# Fitting a minibinder to the copper chaperone PCu(A)C

The site on PCu(A)C, a copper chaperone from Streptomyces, posed a mixed chemical problem. Its strands and loops set greasy methionines beside histidines, a tyrosine and other polar residues, so a binder had to cover nonpolar surface while satisfying hydrogen-bonding groups.

Target sequence: MNRHTTLAVALTLTAGLTLAGCGGDSVPRIEVADPYMPQPVTQQMAGAYLTVKNNGDTAEKLTEVTSNLAKTITIHKTVGNKMEQVESLPVPANGTLRLSHGGNHLMFMGLKSKPAKGDVFTVTLHFAAADPVRVQIPVKAADYQPKH

Starting binder, a 94-residue helical protein: GKMTKKDAKRLLKEIKKISPELAKQTSDEKLVALFSKIENGKLGELSEDQMLLMAALWDISEPIEKISGLKDMMKKHKKAMKEYMKAMAEKANQ

A model of the two together, with the target as the first chain:
């Protein structure tokens, strides 16, 4: 242990309660992985994909996505081969919500400019209870396929 | 009329002239499948890729509409896009 952390004063200040609190805040409630947008051929619509991880013990819902890039962003589920706009998607407690091409996804409509490969733009994910999360989404090649 | 595979190949050829990028992302089979749903009033049954194709065609529809053999198909597509956008505007007001 570091010599400056062995002081009796430090142990007194950490009277158990502060140590328990310190151990509880090491991981954010919501994490986002693997964001991307395949370069669209149109300014009218683009799909975007990501994974939301819920590190909390209570279920969550993704309820809205906003960005300065698009007039509207809608949340979709896929049933069979058909997309359906939904108001929210569940993010299970200690689980994930995966948005993928051909699956559940985000649809950007009325883009302010046509995204190009190499661009990065910010969206904000809104949840029923958790704080909003800002995500940087890279624009990838039109035929990009994630390995996972 | 119903879009045939021959009609879709003609459309794809014209798409290649205007947008080689879009032509690489679609095919005559995908165009037939999309226009079948448009012609049968099944816009609520579009897949993600079919919706993206429908939106992409909107951007390039004006020059294609001027081609006599394709005008009626592009009118159907334009009507479908307008219907979809109207439905989305009405849903946003709920």
């Amino acid at each position: 242990m570091n010599r400056h952390t062995t002081l009796a004063v430090a142990l007194t200040l950490t009277a158990g309660l502060t140590l328990a609190g310190c151990g509880g805040d090491s991981v954010p409630r919501i994490e986002v992985a693997d964001p991307y947008m395949p370069q669209p051929v149109t300014q009218q619509m683009a799909g975007a994909y990501l994974t939301v991880k819920n590190n909390g013990d209570t279920a969550e819902k993704l309820t809205e996505v906003t960005s300065n890039l698009a007039k509207t962003i809608t949340i979709h589920k896929t049933v069979g081969n058909k997309m359906e706009q939904v108001e929210s998607l569940p993010v299970p407690a200690n689980g994930t919500l995966r948005l993928s091409h051909g699956g559940n996804h985000l649809m950007f409509m009325g883009l302010k400019s046509k995204p190009a490969k190499g661009d990065v733009f910010t969206v904000t994910l809104h949840f029923a209870a958790a704080d909003p999360v800002r995500v940087q989404i890279p624009v990838k090649a039109a035929d990009y396929q994630p390995k996972h | 009329g119903k879009m045939t595979k021959k009609d879709a190949k003609r459309l794809l050829k014209e798409i290649k002239k205007i947008s080689p990028e879009l032509a690489k992302q679609t095919s005559d089979e995908k165009l037939v499948a999309l226009f079948s749903k448009i012609e049968n009033g099944k816009l609520g049954e579009l897949s993600e890729d079919q919706m993206l194709l429908m939106a992409a065609l909107w951007d390039i529809s004006e020059p294609i509409e001027k081609i006599s053999g394709l005008k009626d198909m592009m009118k159907k597509h334009k009507k479908a896009m307008k219907e979809y956008m109207k439905a989305m505007a009405e849903k946003a007001n709920q």

All structures and binding effects were computed, not measured. Each mutant was built on the working design, the best so far, and compared with it. Residues belong to the binder unless marked as the target's.

## Glu48Gln/Ala56Leu/Lys91Leu

The complex with this mutant was predicted to hold far less tightly than the starting one. Glu48, in helix 4, had hydrogen-bonded to target Tyr49 and the Gly102 backbone while resting against His105. Ala56 had touched target Thr42, and Lys91 had grazed Gln85. No reliable pose emerged, so lost charge and added bulk both remained suspects.

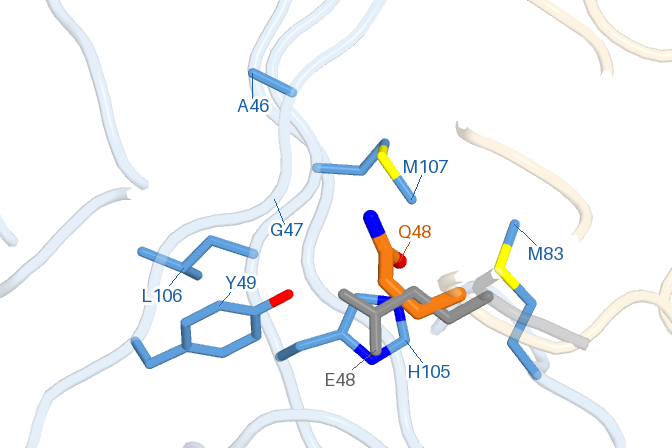
Glu48Gln laid onto the earlier pose near target Tyr49 and His105, with the old side chain gray, the new orange and target residues blue. The close-ups each come from a single predicted structure, whose polar contacts are dashed; a bond that most other predictions lack is treated as absent in the text.

## Ser19Asn/Asp28Glu/Ile67Asp

Incorporating these changes was predicted to boost affinity, and the mutant became the working design. Loop residue Asn19 brushed target Val41, where serine had made no lasting contact. Positions 28 and 67 stayed off the interface, and Asp59 stopped packing against target Thr42. The contacts did not explain the gain.

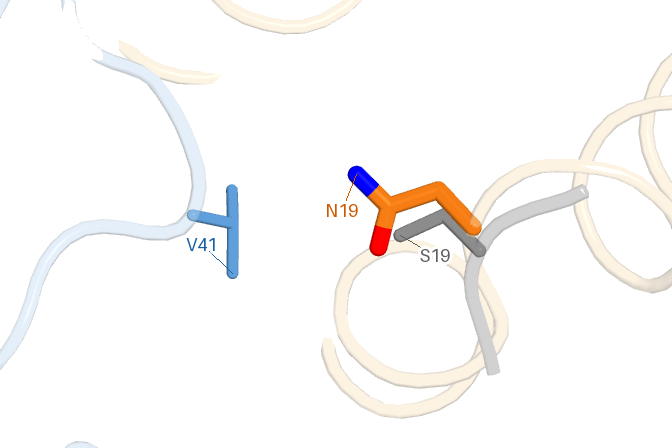
Ser19Asn beside target Val41.

## Glu45Ser/Leu52Val/Met81Ile

This combination was likely a large setback, by the prediction. Leu52, in helix 4, had nestled against target Met45, Ala46 and Met107; the shorter valine only skimmed Met107, plausibly leaving that nonpolar patch underfilled. Ser45 still lay against target Lys82 but carried no charge, and Ile81 lost a faint contact with target Met45.

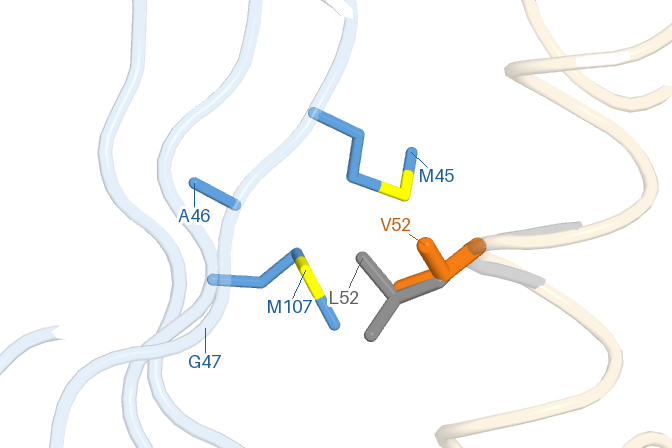
Leu52Val near target Met45, Ala46 and Met107.

## Glu21Gln/Glu45Met/Glu48Trp

Given these changes, the model expected greatly diminished binding and found no dependable pose. They removed the carboxylates of Glu21, which had formed a salt bridge with target Lys114, of Glu45 beside target Lys82, and of Glu48. Tryptophan could not accept hydrogen bonds as Glu48 had.

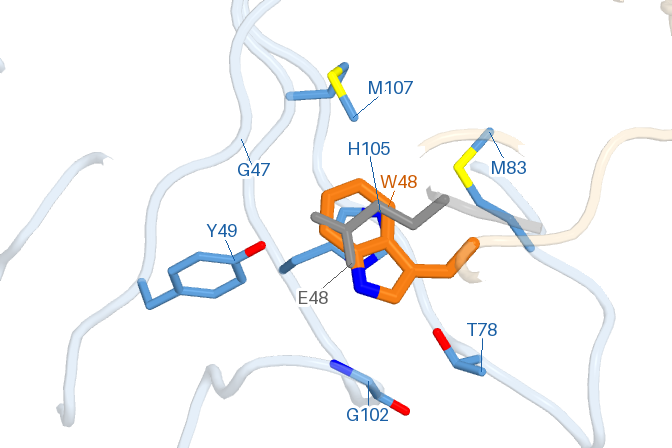
Glu48Trp near target Tyr49, Gly102 and His105.

## Glu45Asp/Met73Tyr/Ala89Lys

These changes improved predicted binding and were carried into the working design. Loop residue Asp45 formed a salt bridge with target Lys82, where glutamate had lately only packed, perhaps because the shorter chain placed its charge better. In helix 5, Lys89 grazed target Gln44 and Met109, while Tyr73 stayed clear.

Elsewhere, Gln25, Asp49 and Met51 gained packing against target Ala142, His101 and Met107, respectively. Leu46 lost a backbone hydrogen bond to target Met83, and Trp58 and Asp59 loosened from target Gln44. No single change could be credited.

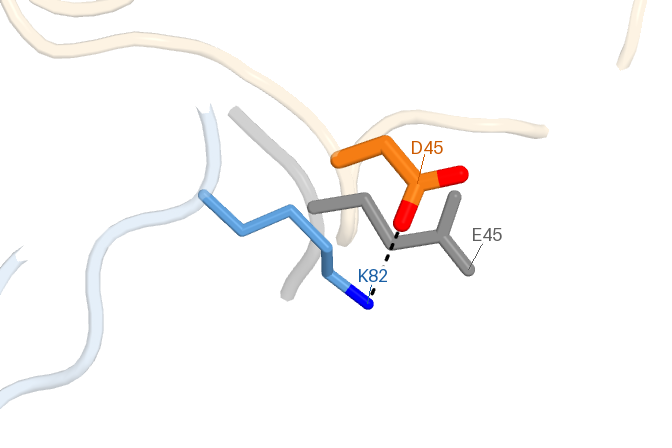
Glu45Asp beside target Lys82.

## Trp58Tyr/Leu70Asp/Asp72Glu

The modelled complex was held far less tightly than the working design's. None of the replaced residues had steadily touched the target, and Tyr58 only brushed target Gln44. Some contacts elsewhere returned, but Asn19 lost a hydrogen bond to the target Val41 backbone, present in the working design, and Gln25 and Asp49 lost packing. Charging loop position 70 or shrinking Trp58 may have disturbed the binder's own fold.

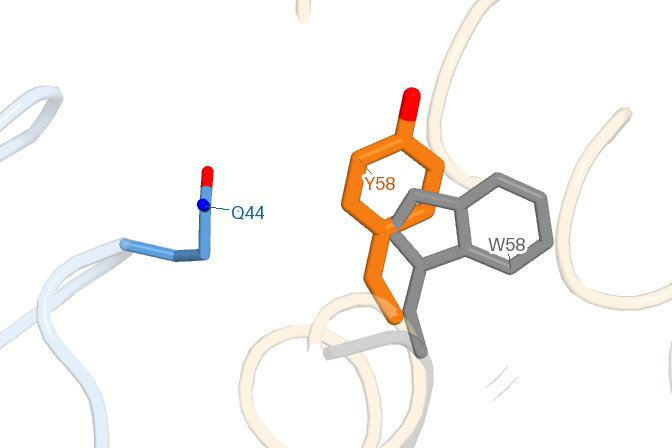
Trp58Tyr beside target Gln44.

## Glu21Asp/Glu48Lys/Asp59Asn

Introducing this set was computed to reduce affinity sharply, leaving the pose uncertain. Lys48 put a positive hydrogen-bond donor where an acceptor had met target Tyr49. Asn59 neutralized a helix 4 residue that had hydrogen-bonded to target Thr42, whereas Glu21 had by now only skimmed target Val41.

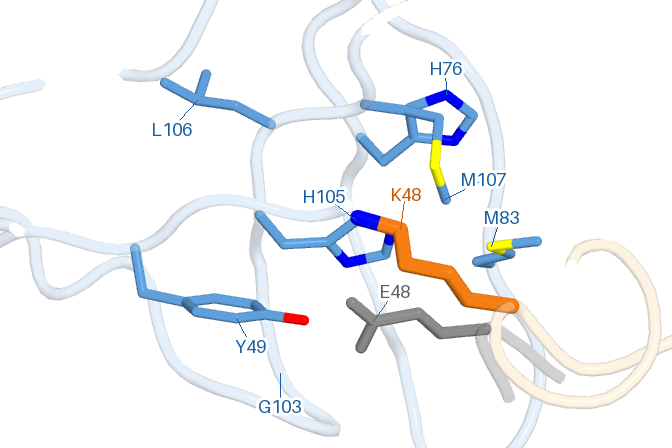
Glu48Lys laid onto the earlier pose near target Tyr49 and His105.

## Gln25Asp/Glu48Tyr/Ala55His

In the prediction, this mutant was a major setback without a settled pose. Tyrosine offered a hydroxyl at position 48, but on a bulky, neutral ring. Histidine may have crowded target Met45, against which Ala55 had fitted, and Asp25 added charge where glutamine had met target Ala142.

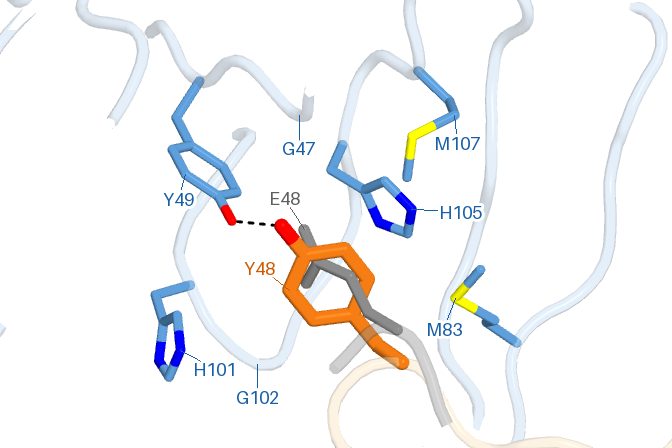
Glu48Tyr near target Tyr49, His101 and His105.

## Leu22Ser/Glu48Asp/Ala92Gly

With these changes, the model expected much poorer binding and could not place the binder reliably. Asp48 kept the charge but shortened its reach, suggesting that length mattered too. However, the mutant also stripped away nonpolar groups that had met target Val41 (Leu22) and Met109 (Ala92).

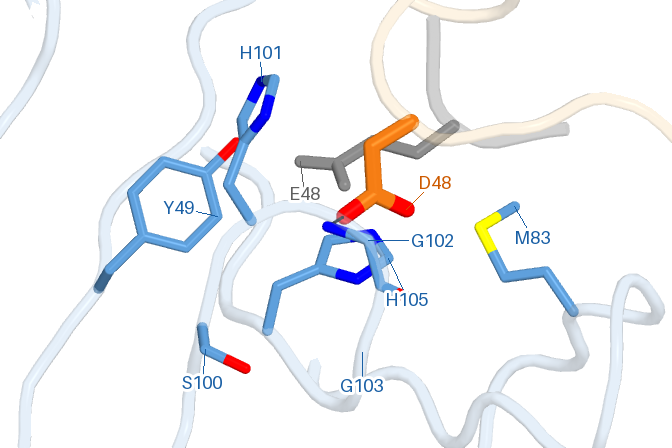
Glu48Asp near target Tyr49, Gly102 and His105.

## Met51Phe/Ala55Gln/Ala92Asn

These changes greatly weakened predicted binding, and no trustworthy pose remained although Glu48 was intact. Flexible Met51 had lain among target Met45, Met83 and Met107, where a rigid ring may have fitted poorly. The alanines, which had touched target Met45 and Met109, became larger polar residues facing greasy surface.

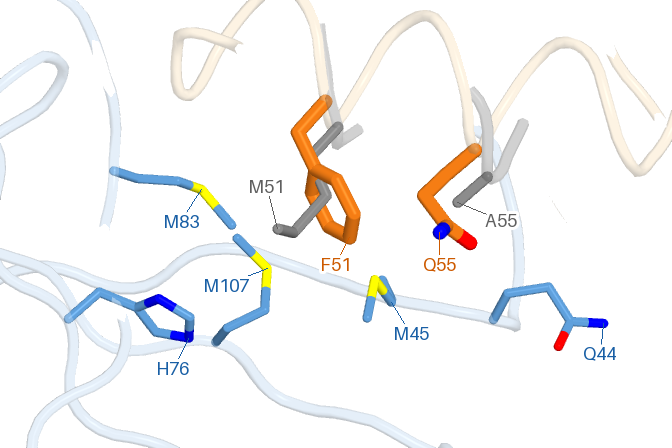
Met51Phe and Ala55Gln near target Met45, Met83 and Met107.

## Glu21Ala/Glu48Arg/Asn93Asp

This complex was predicted to be far looser, with no clear pose. Glu21 and Asn93 had only grazed target Val41 and Thr72, respectively. The likeliest cause was therefore Arg48, which reversed the charge and could not accept the hydrogen bonds glutamate had made.

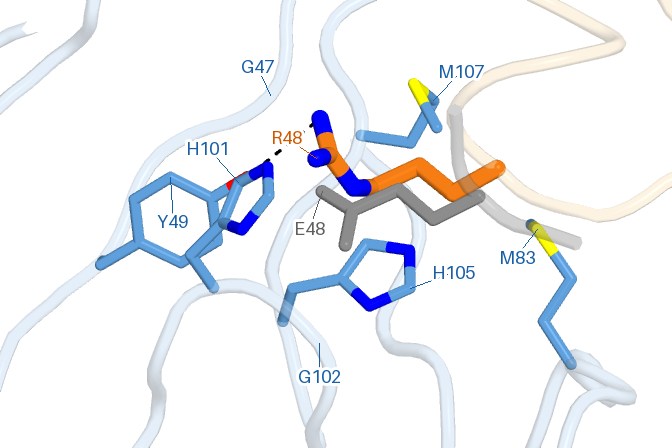
Glu48Arg near target Tyr49, Gly102 and His105.

## Asp45Leu/Lys91Tyr/Ala92Glu

Incorporating these changes cut modelled affinity steeply. Leu45 lost the salt bridge to target Lys82. In helix 5, Tyr91 kept hydrogen bonding to target Gln85 and added packing on Thr74, while Glu92 moved from target Met109 to Lys71 and Thr72. Met88 gained target Met109, but Met85 left target Met45 and Asp49 stopped packing against target His101. The new peripheral contacts apparently did not offset the losses.

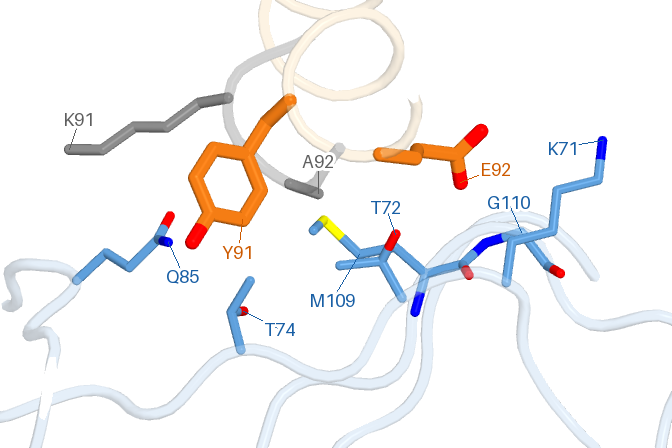
Ala92Glu and Lys91Tyr near target Lys71, Thr72, Thr74 and Gln85, with the old binder laid onto the new pose.

## Asn19Gln/Ser47Thr/Ala56Trp

The calculation marked this mutant as a large setback. Trp56 spread across target Pro40, Val41 and Thr42 and hydrogen-bonded to the Met45 backbone, far exceeding alanine's footprint. Yet Gln19 traded the hydrogen bond to target Val41 for packing, and Met85 and Asp49 again lost packing. Thr47, like serine, skimmed target Asn81 and Met83. The indole may have wedged neighboring contacts apart.

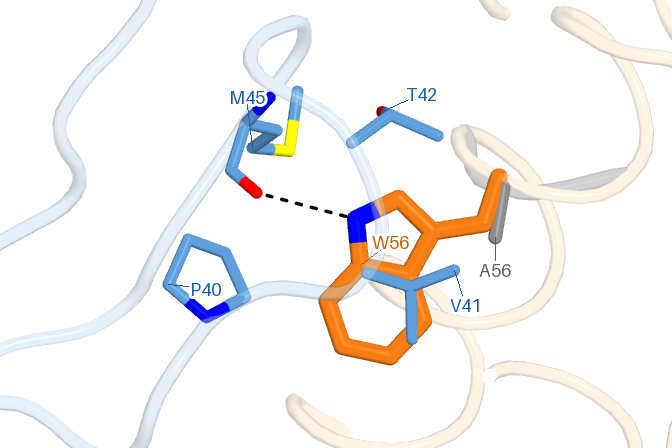
Ala56Trp against target Pro40, Val41, Thr42 and Met45.

## Glu14Lys/Asn19Ser/Lys24Glu

Given these changes, the model expected diminished binding. Restoring serine at position 19 removed the hydrogen bond to the target Val41 backbone, though Asp59 regained one to target Gln44. Positions 14 and 24, in helices 1 and 2, stayed off the interface. This supported a role for Asn19, although the charge reversals could have contributed.

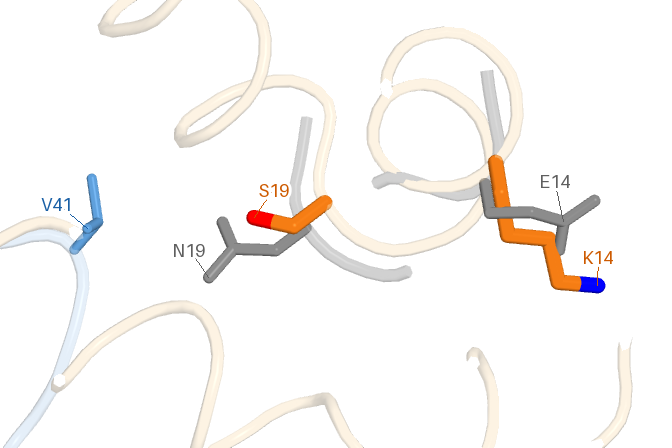
Asn19Ser and Glu14Lys, with target Val41.

## Asp45Tyr/Glu48Thr/Leu52Trp

This set severely weakened predicted binding and left the pose unresolved. Tyr45 had no charge to pair with target Lys82, Thr48 lacked glutamate's reach and carboxylate, and Trp52 may have overfilled leucine's place against target Met45, Ala46 and Met107.

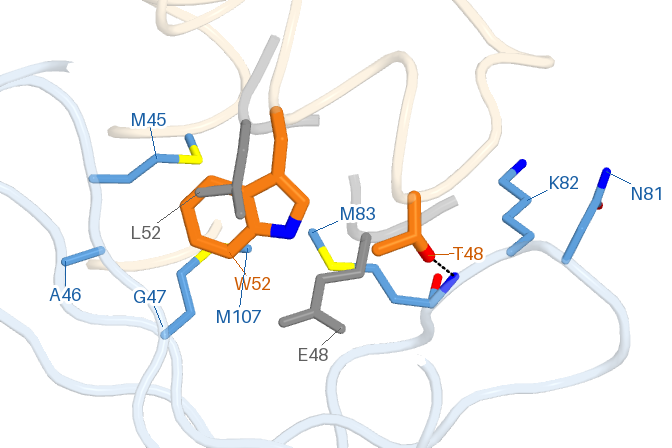
Glu48Thr and Leu52Trp near target Met45, Ala46, Met83 and Met107.

## The resulting design

The best design carried Ser19Asn/Asp28Glu/Glu45Asp/Ile67Asp/Met73Tyr/Ala89Lys. It was predicted to bind far better than the start, with a confidently modelled interface.

Final sequence: GKMTKKDAKRLLKEIKKINPELAKQTSEEKLVALFSKIENGKLGDLSEDQMLLMAALWDISEPIEKDSGLKDYMKKHKKAMKEYMKAMKEKANQ

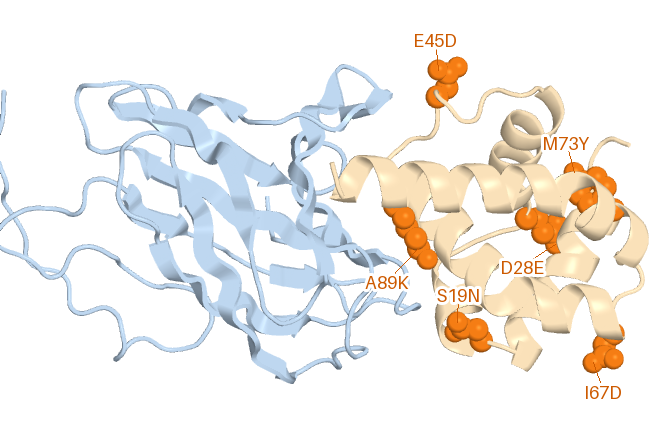
The final complex, with the target pale blue, the binder pale orange and side chains differing from the start as orange spheres.

## What this target wants

The predictions favored an interface centered on helix 4, with Glu48 hydrogen-bonding to target Tyr49 and Gly102. Every mutant replacing it lost a reliable pose, though each carried other changes. Beside it, flexible Met51, medium-sized Leu52 and small Ala55 covered the patch around target Met45 and Met107, supported by Met85 and Met88.

Around that core, the models favored Asp45 opposite target Lys82, Asn19 at the target Val41 backbone, Asp49 and Asp59 bonding to target His101 and Thr42, and alanines at 56 and 92. They argued against losing the acids at 45 and 48, resizing Leu52, or forcing bulk into 51, 55 and 56, even when it added local contacts.